Substitutions in a minibinder against a DUF99 family protein

The target is a DUF99 family protein from Candidatus Bathyarchaeota archaeon.

Target sequence: MKTFIKKEVRAIGFDDGVFNSNSKSIVGVIFRGNICFEGLIKFDVKHDLSITEEILKILKASPHFKQLRIIMLSKNVLAGEKVDLQKIYEETKLPIIVVCRRKILKIEEDFFVIKINKRKVYVKAIGLNQALTKEVLKNFSLKKTGFPEPLRVAFLIAKALNTLKRNHEKV

Starting binder: MIEDAKYNKDGIYLALRRKDGKTYYFVFLPVEIDGKEYWEYAFLDDDGDILKSEIKPNMSLEEAKKLAKKYLEK

Folding the sequences together gives this model.
Amino acid sequence: MKTFIKKEVRAIGFDDGVFNSNSKSIVGVIFRGNICFEGLIKFDVKHDLSITEEILKILKASPHFKQLRIIMLSKNVLAGEKVDLQKIYEETKLPIIVVCRRKILKIEEDFFVIKINKRKVYVKAIGLNQALTKEVLKNFSLKKTGFPEPLRVAFLIAKALNTLKRNHEKV
Amino acid sequence: MIEDAKYNKDGIYLALRRKDGKTYYFVFLPVEIDGKEYWEYAFLDDDGDILKSEIKPNMSLEEAKKLAKKYLEK
């Protein structure tokens, strides 16, 4: 069996643009490697909807879905809800990777630490072994940031959308 | 330098790569305000700070590219 990871594979990164639970939107950003910004999907956070189910729905509806090879999250809790990583893996058949820059106060047993360009990240992966996970994360990271570009850009855009929504609600 | 625009049913989004390695972003996306859907563009710097935004009912890809180039040159 032949297995390799092309530099030009496509991954999506999801982020909620906040450091708390008060997100208004979840943004998914698609990169081919660490350079090519190729797509964006998003959904609004609603009180009665599961974040896990909304991610599955928007992925399966996206024209990008057939091209995706990897799903990334910046944390295992988005908009105050723990994401069911195993369910996403089982329903998409795509590896799912959580990449946190901050040490989680409680590190679960299946998180491991890697360095990307001298920066520590805390990683959990389903559907991909640790060696391949490290290779994937390096492929999607820029030297200066030491963090996957799909996740970095997803945060920036989600932060902006949260700001826009808050500005309109103040009026 | 501007990378090609991408779009889907959820909006328009551009990555605007500068020669200095910084990337600015232009997005035109639906935003729900008080239960009602509005479409809004935002021009973002490399740190994700909003440099300009405006609610618009629609925007073509060509309009988005023109607007993004205009703001990038400021």
């Amino acid at each position: 069996m032949k297995t390799f990871i092309k530099k030009e594979v496509r991954a999506i990164g999801f982020d909620d643009g906040v450091f708390n639970s008060n997100s208004k939107s979840i943004v998914g950003v698609i990169f081919r490697g660490n350079i090519c910004f190729e797509g964006l999907i998003k959904f609004d956070v609603k009180h009665d909807l599961s974040i896990t189910e909304e991610i599955l729905k928007i992925l399966k509806a996206s024209p990008h879905f057939k091209q995706l090879r990897i799903i990334m999250l910046s944390k295992n809790v988005l908009a105050g809800e723990k994401v069911d990583l195993q369910k996403i893996y089982e329903e998409t058949k795509l590896p799912i990777i959580v990449v946190c820059r901050r040490k989680i106060l409680k590190i679960e047993e299946d998180f491991f630490v890697i360095k990307i360009n001298k920066r520590k990240v805390y990683v959990k992966a389903i559907g991909l072994n640790q060696a391949l996970t490290k290779e994937v994360l390096k492929n999607f990271s820029l030297k200066k940031t030491g963090f996957p570009e799909p996740l970095r850009v997803a945060f920036l855009i989600a932060k902006a959308l949260n700001t826009l929504k808050r500005n309109h609600e103040k009026v | 330098m501007i990378e090609d625009a991408k779009y889907n049913k959820d909006g328009i989004y551009l990555a605007l790569r500068r020669k200095d390695g910084k990337t600015y972003y232009f997005v035109f996306l639906p935003v729900e305000i008080d239960g009602k859907e509005y479409w809004e563009y935002a021009f973002l710097d490399d740190d994700g700070d909003i440099l300009k935004s405006e609610i618009k009912p629609n925007m073509s890809l060509e309009e988005a590219k023109k607007l993004a180039k205009k703001y990038l040159e400021k």

All structures and binding outcomes here come from computation rather than measurement.

1. The starting binder is the first reference, and this variant changes its glutamate 3 to glutamine and isoleucine 50 to threonine. Glu3 has no lasting target contact, while Ile50, in a loop, rests against the target's helical Ala160, Thr163 and Leu164. Once both substitutions are introduced, the predicted interaction weakens. No reliable bound arrangement emerges. Threonine may be too small and polar for that patch, though its effect isn't isolated.

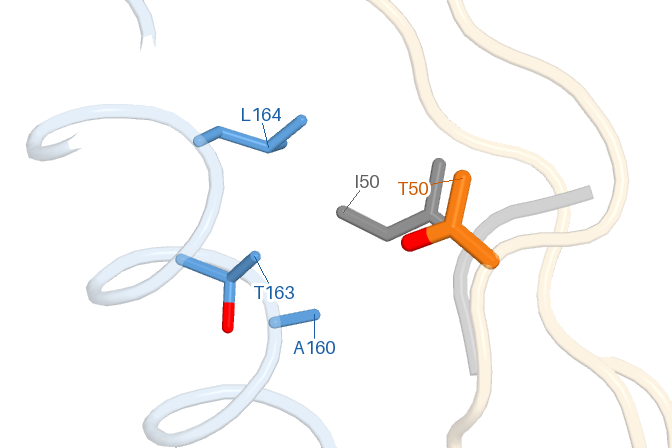
Isoleucine 50 to threonine, with the old side chain gray, the new one orange, and target Ala160, Thr163 and Leu164 blue. Each close-up shows one of several predicted models, with close polar atoms joined by dashes; the text goes by what most predictions agree on, which may be fewer bonds.

2. This variant changes lysine 6 to tyrosine and isoleucine 50 to histidine. The binder's loop residue Lys6 lies against target Glu38, and Ile50 covers the same helical patch. The variant is predicted to bind far less strongly than the reference, and its placement is uncertain. A polar ring probably replaces isoleucine poorly, but either substitution could be responsible.

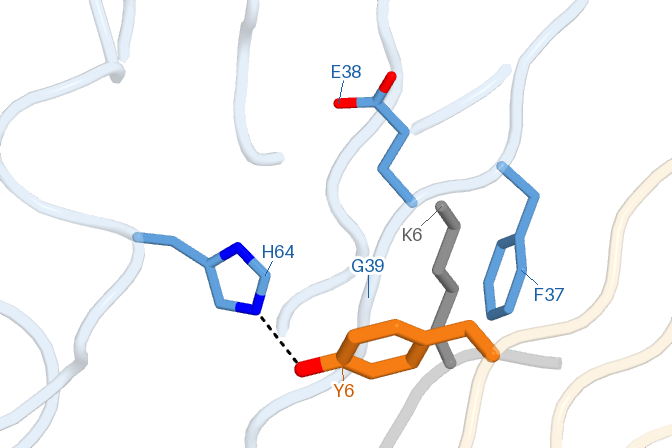
Lysine 6 to tyrosine, with target Phe37, Glu38, Gly39 and His64.

3. Isoleucine 50 to alanine, alone, trims the side chain facing target Ala160, Thr163 and Leu164. According to the structural model, this decreases binding, leaving no well-defined complex. A methyl group presumably cannot bury the surface that isoleucine covers.

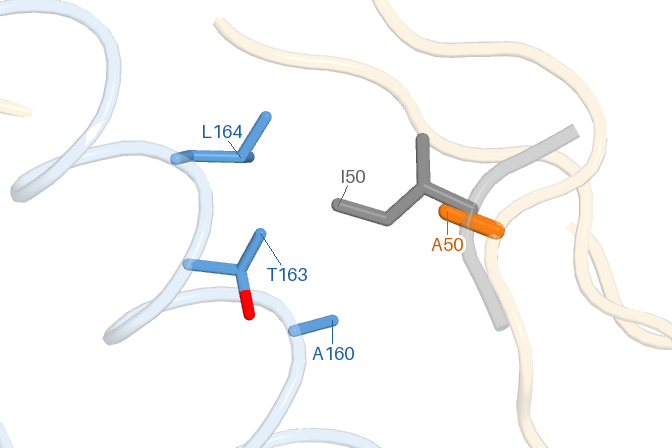
Isoleucine 50 to alanine, overlaid on the reference pose, with target Ala160, Thr163 and Leu164.

4. Lysine 6 to alanine, asparagine 8 to serine and tyrosine 25 to tryptophan come together. Lys6 touches target Glu38, nearby Asn8 hydrogen-bonds to the backbone of target Leu40, and Tyr25, on the binder's third strand, meets target Val153 and Leu156. Were the binder to take on all three, the expected result would be better binding, so this becomes the reference. Ala6 and Ser8 make no persistent contacts, while Trp25 sits against target Val153 and Ile157. Binder Val31 gains target His168, but Val27 leaves target Ile157 and Pro30 leaves target Lys42. The larger indole plausibly suits the nonpolar helix face, although no substitution can be credited alone.

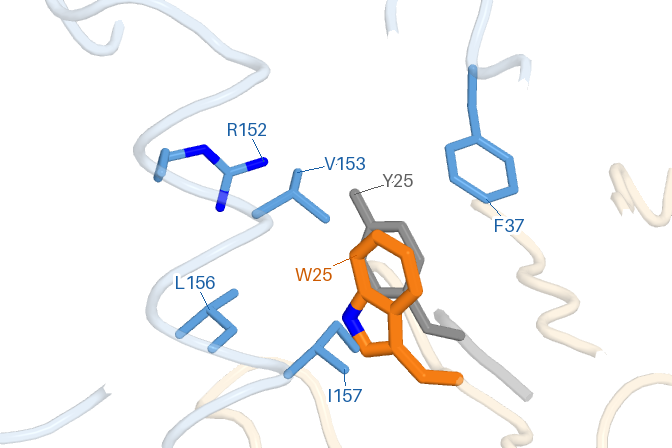
Tyrosine 25 to tryptophan, with target Phe37, Arg152, Val153, Leu156 and Ile157.

5. Next are aspartate 10 to asparagine and leucine 29 to phenylalanine. Asp10, in a loop, grazes target Lys42, and Leu29, on the third strand, contacts target Leu161. With both introduced, the modelled interaction strengthens, and the pair is carried forward. Asn10 still only brushes that lysine, while Phe29 reaches target Leu164 as well as Leu161. Binder Tyr13 picks up target Lys42, and Arg17 hydrogen-bonds to the backbone of target Ile35. The phenyl ring may cover the leucines more fully, but this variant doesn't separate the two effects.

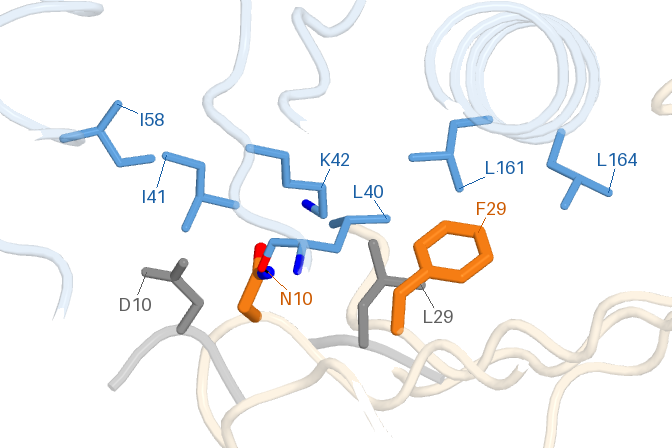
Leucine 29 to phenylalanine and aspartate 10 to asparagine, with target Leu40, Lys42, Leu161 and Leu164.

6. Alanine 5 to lysine alters a loop residue tucked against target Phe37 and Gly39. It seems from the prediction that this variant binds less strongly than the reference. Lys5 keeps only the phenylalanine contact. Binder Arg17 loses its hydrogen bond to target Ile35, Asp46 its backbone bond to target Arg152, and Trp25 a contact it now has with target Leu156. A long, charged side chain probably fits badly here and shifts the binder.

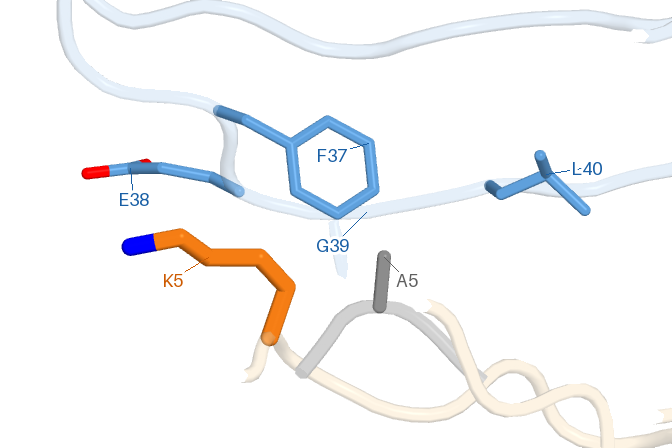
Alanine 5 to lysine, with target Phe37, Glu38, Gly39 and Leu40.

7. This variant combines tyrosine 7 to glutamine, asparagine 10 to glutamine and glutamate 40 to proline. In the loop, Tyr7 touches target Pro63 and His64, and Asn10 skims target Lys42. Glu40, on the fourth strand, lies against target Leu164 and His168 and hydrogen-bonds to the latter. According to the model, binding decreases sharply, with no dependable placement. Proline lacks the backbone NH used in strand pairing, making it a plausible but unproven culprit.

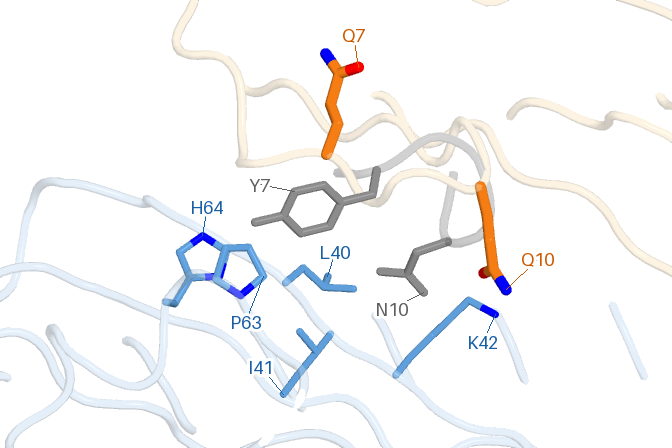
Tyrosine 7 and asparagine 10 to glutamine, overlaid on the reference pose, with target Leu40, Lys42, Pro63 and His64.

8. Aspartate 47 to leucine changes a loop residue whose backbone hydrogen-bonds to target Lys159. Were the binder to adopt it, predicted binding would be about the same, so the reference stays. The backbone bond survives, which may explain the tolerance. Binder Trp25 loses target Leu156, and Asp46 loses its hydrogen bond and salt bridge to target Arg152, without evident cost.

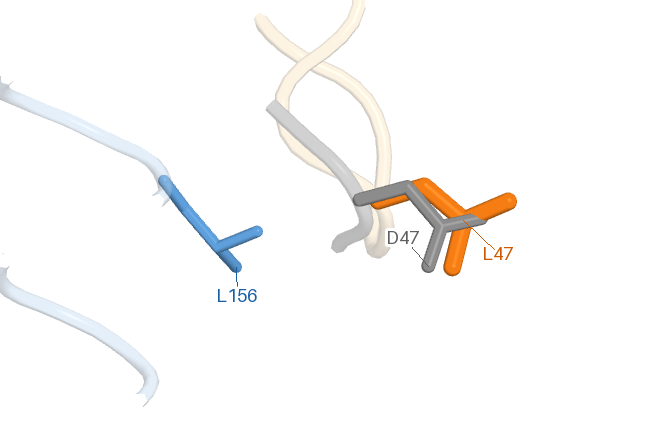
Aspartate 47 to leucine, with target Leu156.

9. Leucine 14 to glutamine is paired with glutamate 40 to asparagine. Leu14, on the second strand, scarcely reaches target Phe37, while Glu40 engages target Leu164 and His168. Once these are introduced, the computed interaction weakens greatly, and the complex is poorly defined. Asparagine may be too short to reach the histidine, or a polar residue at 14 may unsettle the binder's fold.

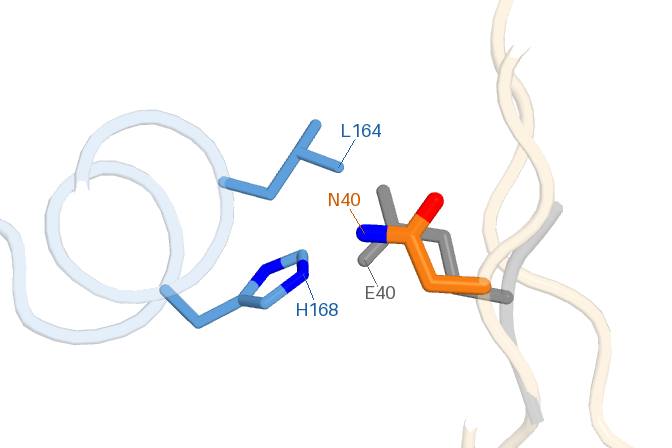
Glutamate 40 to asparagine, overlaid on the reference pose, with target Leu164 and His168.

10. Alanine 42 to isoleucine enlarges a fourth-strand residue in marginal contact with target Leu164. In the prediction, the variant seems to bind far less strongly than the reference. There is no trustworthy arrangement to inspect, but a branched side chain may lack room between the binder's sheet and the target's helix.

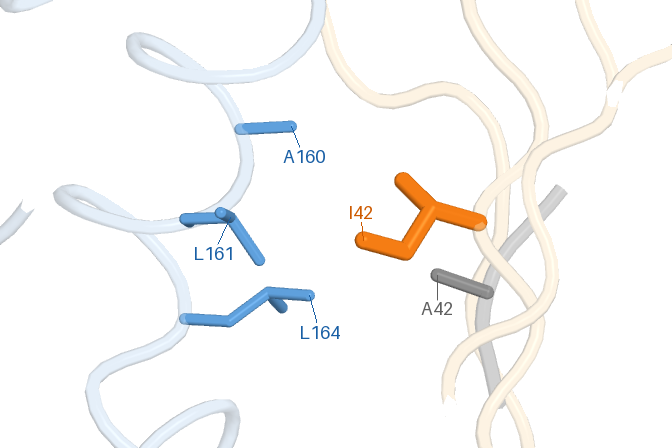
Alanine 42 to isoleucine, with target Ala160, Leu161 and Leu164.

11. Glutamate 3 to aspartate and arginine 17 to tyrosine alter the first and second strands. In the current reference, Glu3 touches target Cys36 and hydrogen-bonds to the backbone of target Phe37, while Arg17 bonds to that of target Ile35. According to the structural model, the pair decreases binding. Neither new residue holds a contact. Binder Tyr13 gives up target Leu40 and Lys42 to binder Ile12, and Asn10 bonds to that lysine's backbone. The original long side chains may be needed to reach the target's main chain.

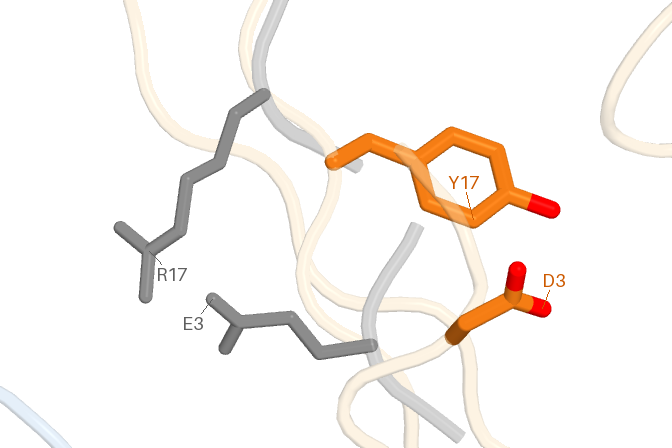
Glutamate 3 to aspartate and arginine 17 to tyrosine, with the reference overlaid on the variant's pose.

12. Aspartate 46 to serine accompanies isoleucine 50 to glutamine. The loop residue Asp46 forms a salt bridge and a backbone hydrogen bond with target Arg152, and Ile50 rests on target Thr163 and Leu164. Were the binder to take on both, the expected result would be a large loss of binding. No clear binding position emerges. Lost nonpolar packing would fit the other variants at 50, though removing the charge at 46 could contribute.

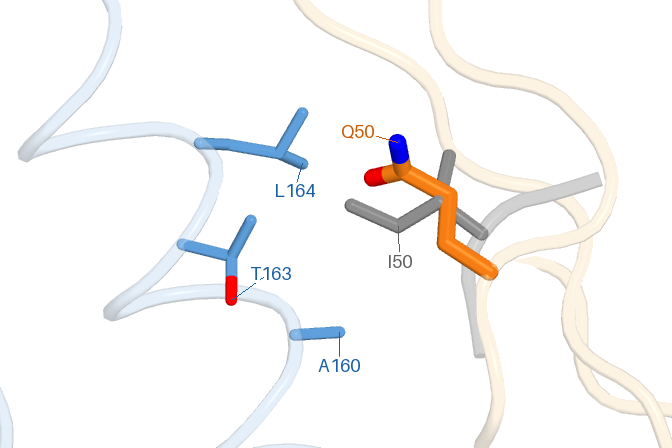
Isoleucine 50 to glutamine, overlaid on the reference pose, with target Ala160, Thr163 and Leu164.

13. Phenylalanine 29 to lysine replaces the ring lying across target Leu161 and Leu164. Once it is introduced, the predicted interaction weakens severely, and the binder cannot be placed reliably. The likely reason is that a charged amine is costly to bury against leucines, whereas leucine and phenylalanine are both accommodated.

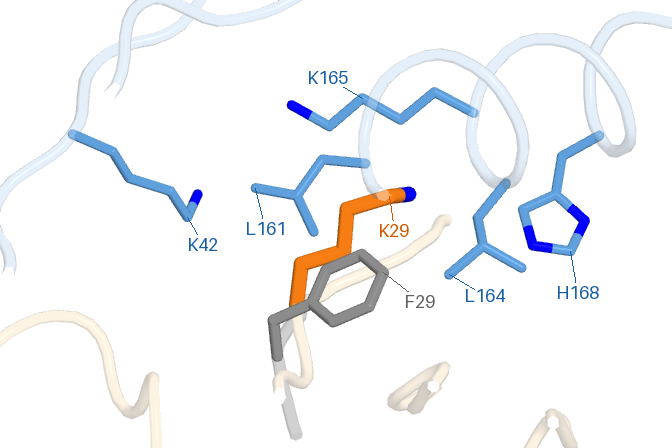
Phenylalanine 29 to lysine, overlaid on the reference pose, with target Lys42, Leu161, Leu164, Lys165 and His168.

14. Aspartate 45 to asparagine neutralizes a loop residue that just grazes target Leu156. The variant is computed to bind about as strongly as the reference and is not kept. Asn45 remains peripheral, suggesting that this charge matters little, although binder Arg17 loses its bond to target Ile35.

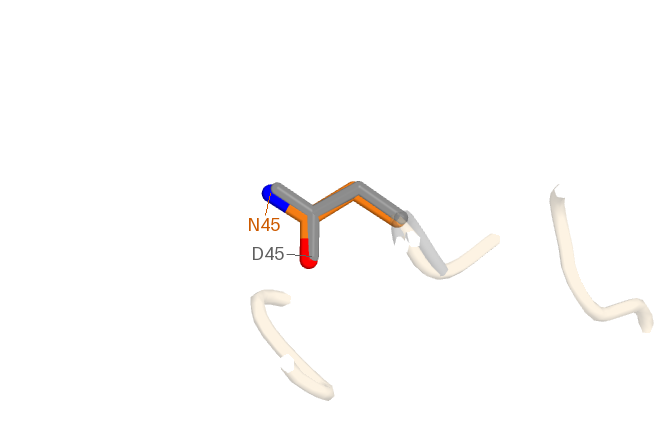
Aspartate 45 to asparagine in the binder.

15. Asparagine 10 to aspartate restores the starting residue at a position lightly touching target Lys42. According to the model, this greatly decreases binding. Asp10 has no stable contact, binder Ile12 replaces Tyr13 against target Leu40 and Lys42, Leu14 gains target Phe37, and Arg17 loses target Ile35. This suggests that Asn10 contributes to the gain in variant 5, though its own faint contact doesn't explain why. A nearby lysine evidently does not guarantee that an acid helps.

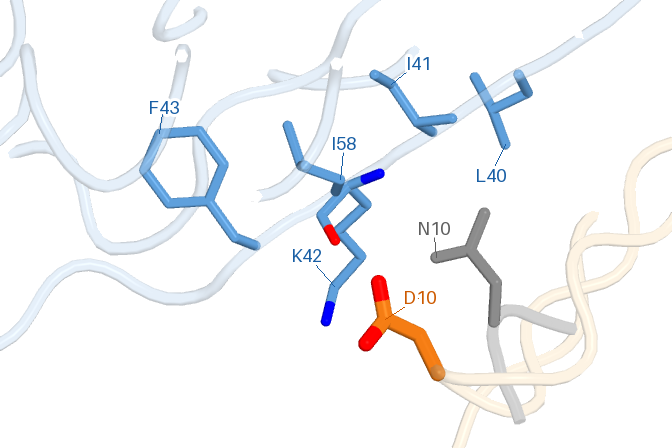
Asparagine 10 to aspartate, with target Leu40, Ile41, Lys42, Phe43 and Ile58.

16. Isoleucine 12 to leucine changes a second-strand residue with no consistent target contact in the reference. Were the binder to adopt it, predicted binding would improve, and it becomes the reference. Leu12 makes no lasting contact either, so the contacts don't explain the gain; an effect on the binder's own packing is possible.

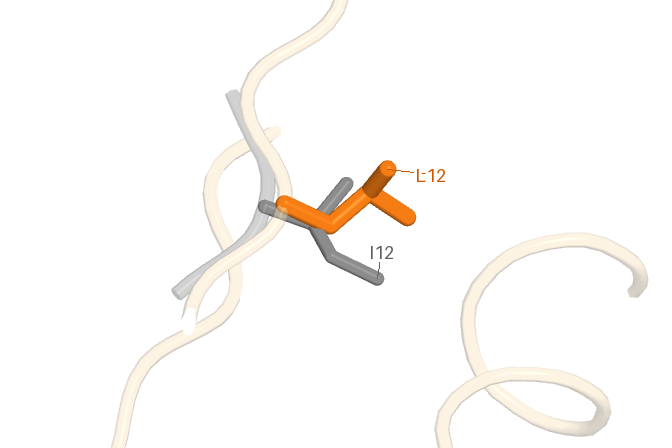
Isoleucine 12 to leucine in the binder.

Variant 16 is the best overall and is predicted to bind far better than the start, with a confidently modelled interface. It carries Ala6, Ser8, Asn10, Leu12, Trp25 and Phe29.

Final binder: MIEDAAYSKNGLYLALRRKDGKTYWFVFFPVEIDGKEYWEYAFLDDDGDILKSEIKPNMSLEEAKKLAKKYLEK

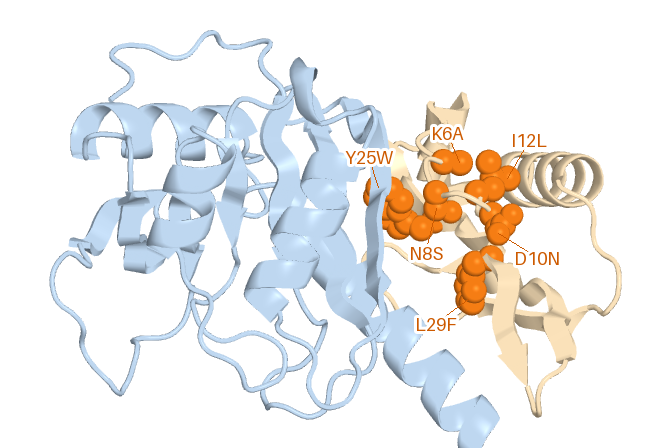
The final complex, with the target pale blue, the binder pale orange, and side chains that differ from the start as orange spheres.

The predictions favor nonpolar coverage of the target's helix: binder Trp25 on target Val153, Leu156 and nearby Phe37, Phe29 on target Leu161 and Leu164, Leu44 on target Ala160, and Ile50 on target Thr163 and Leu164. Binder Val31 and Ile33 meet target His168. Against the target's strands, they favor a small Ala5, with Tyr13 covering target Leu40 and Lys42.

Polar contacts surround this packing. The binder's long Glu3 and Arg17 reach the target backbone, Glu40 bonds to target His168, and Asp46 and Asp49 pair with target Arg152 and Lys159, though none is tested alone. Binder Asn10 and Leu12 are preferred despite little direct contact, while positions 45 and 47 tolerate the substitutions tried.

In the binder, the predictions disfavor lysine at 5 or 29, aspartate at 10, isoleucine's bulk at 42, and a small or, less certainly, polar residue at 50. Replacing Glu40 also looks risky, although that evidence comes only from combined substitutions.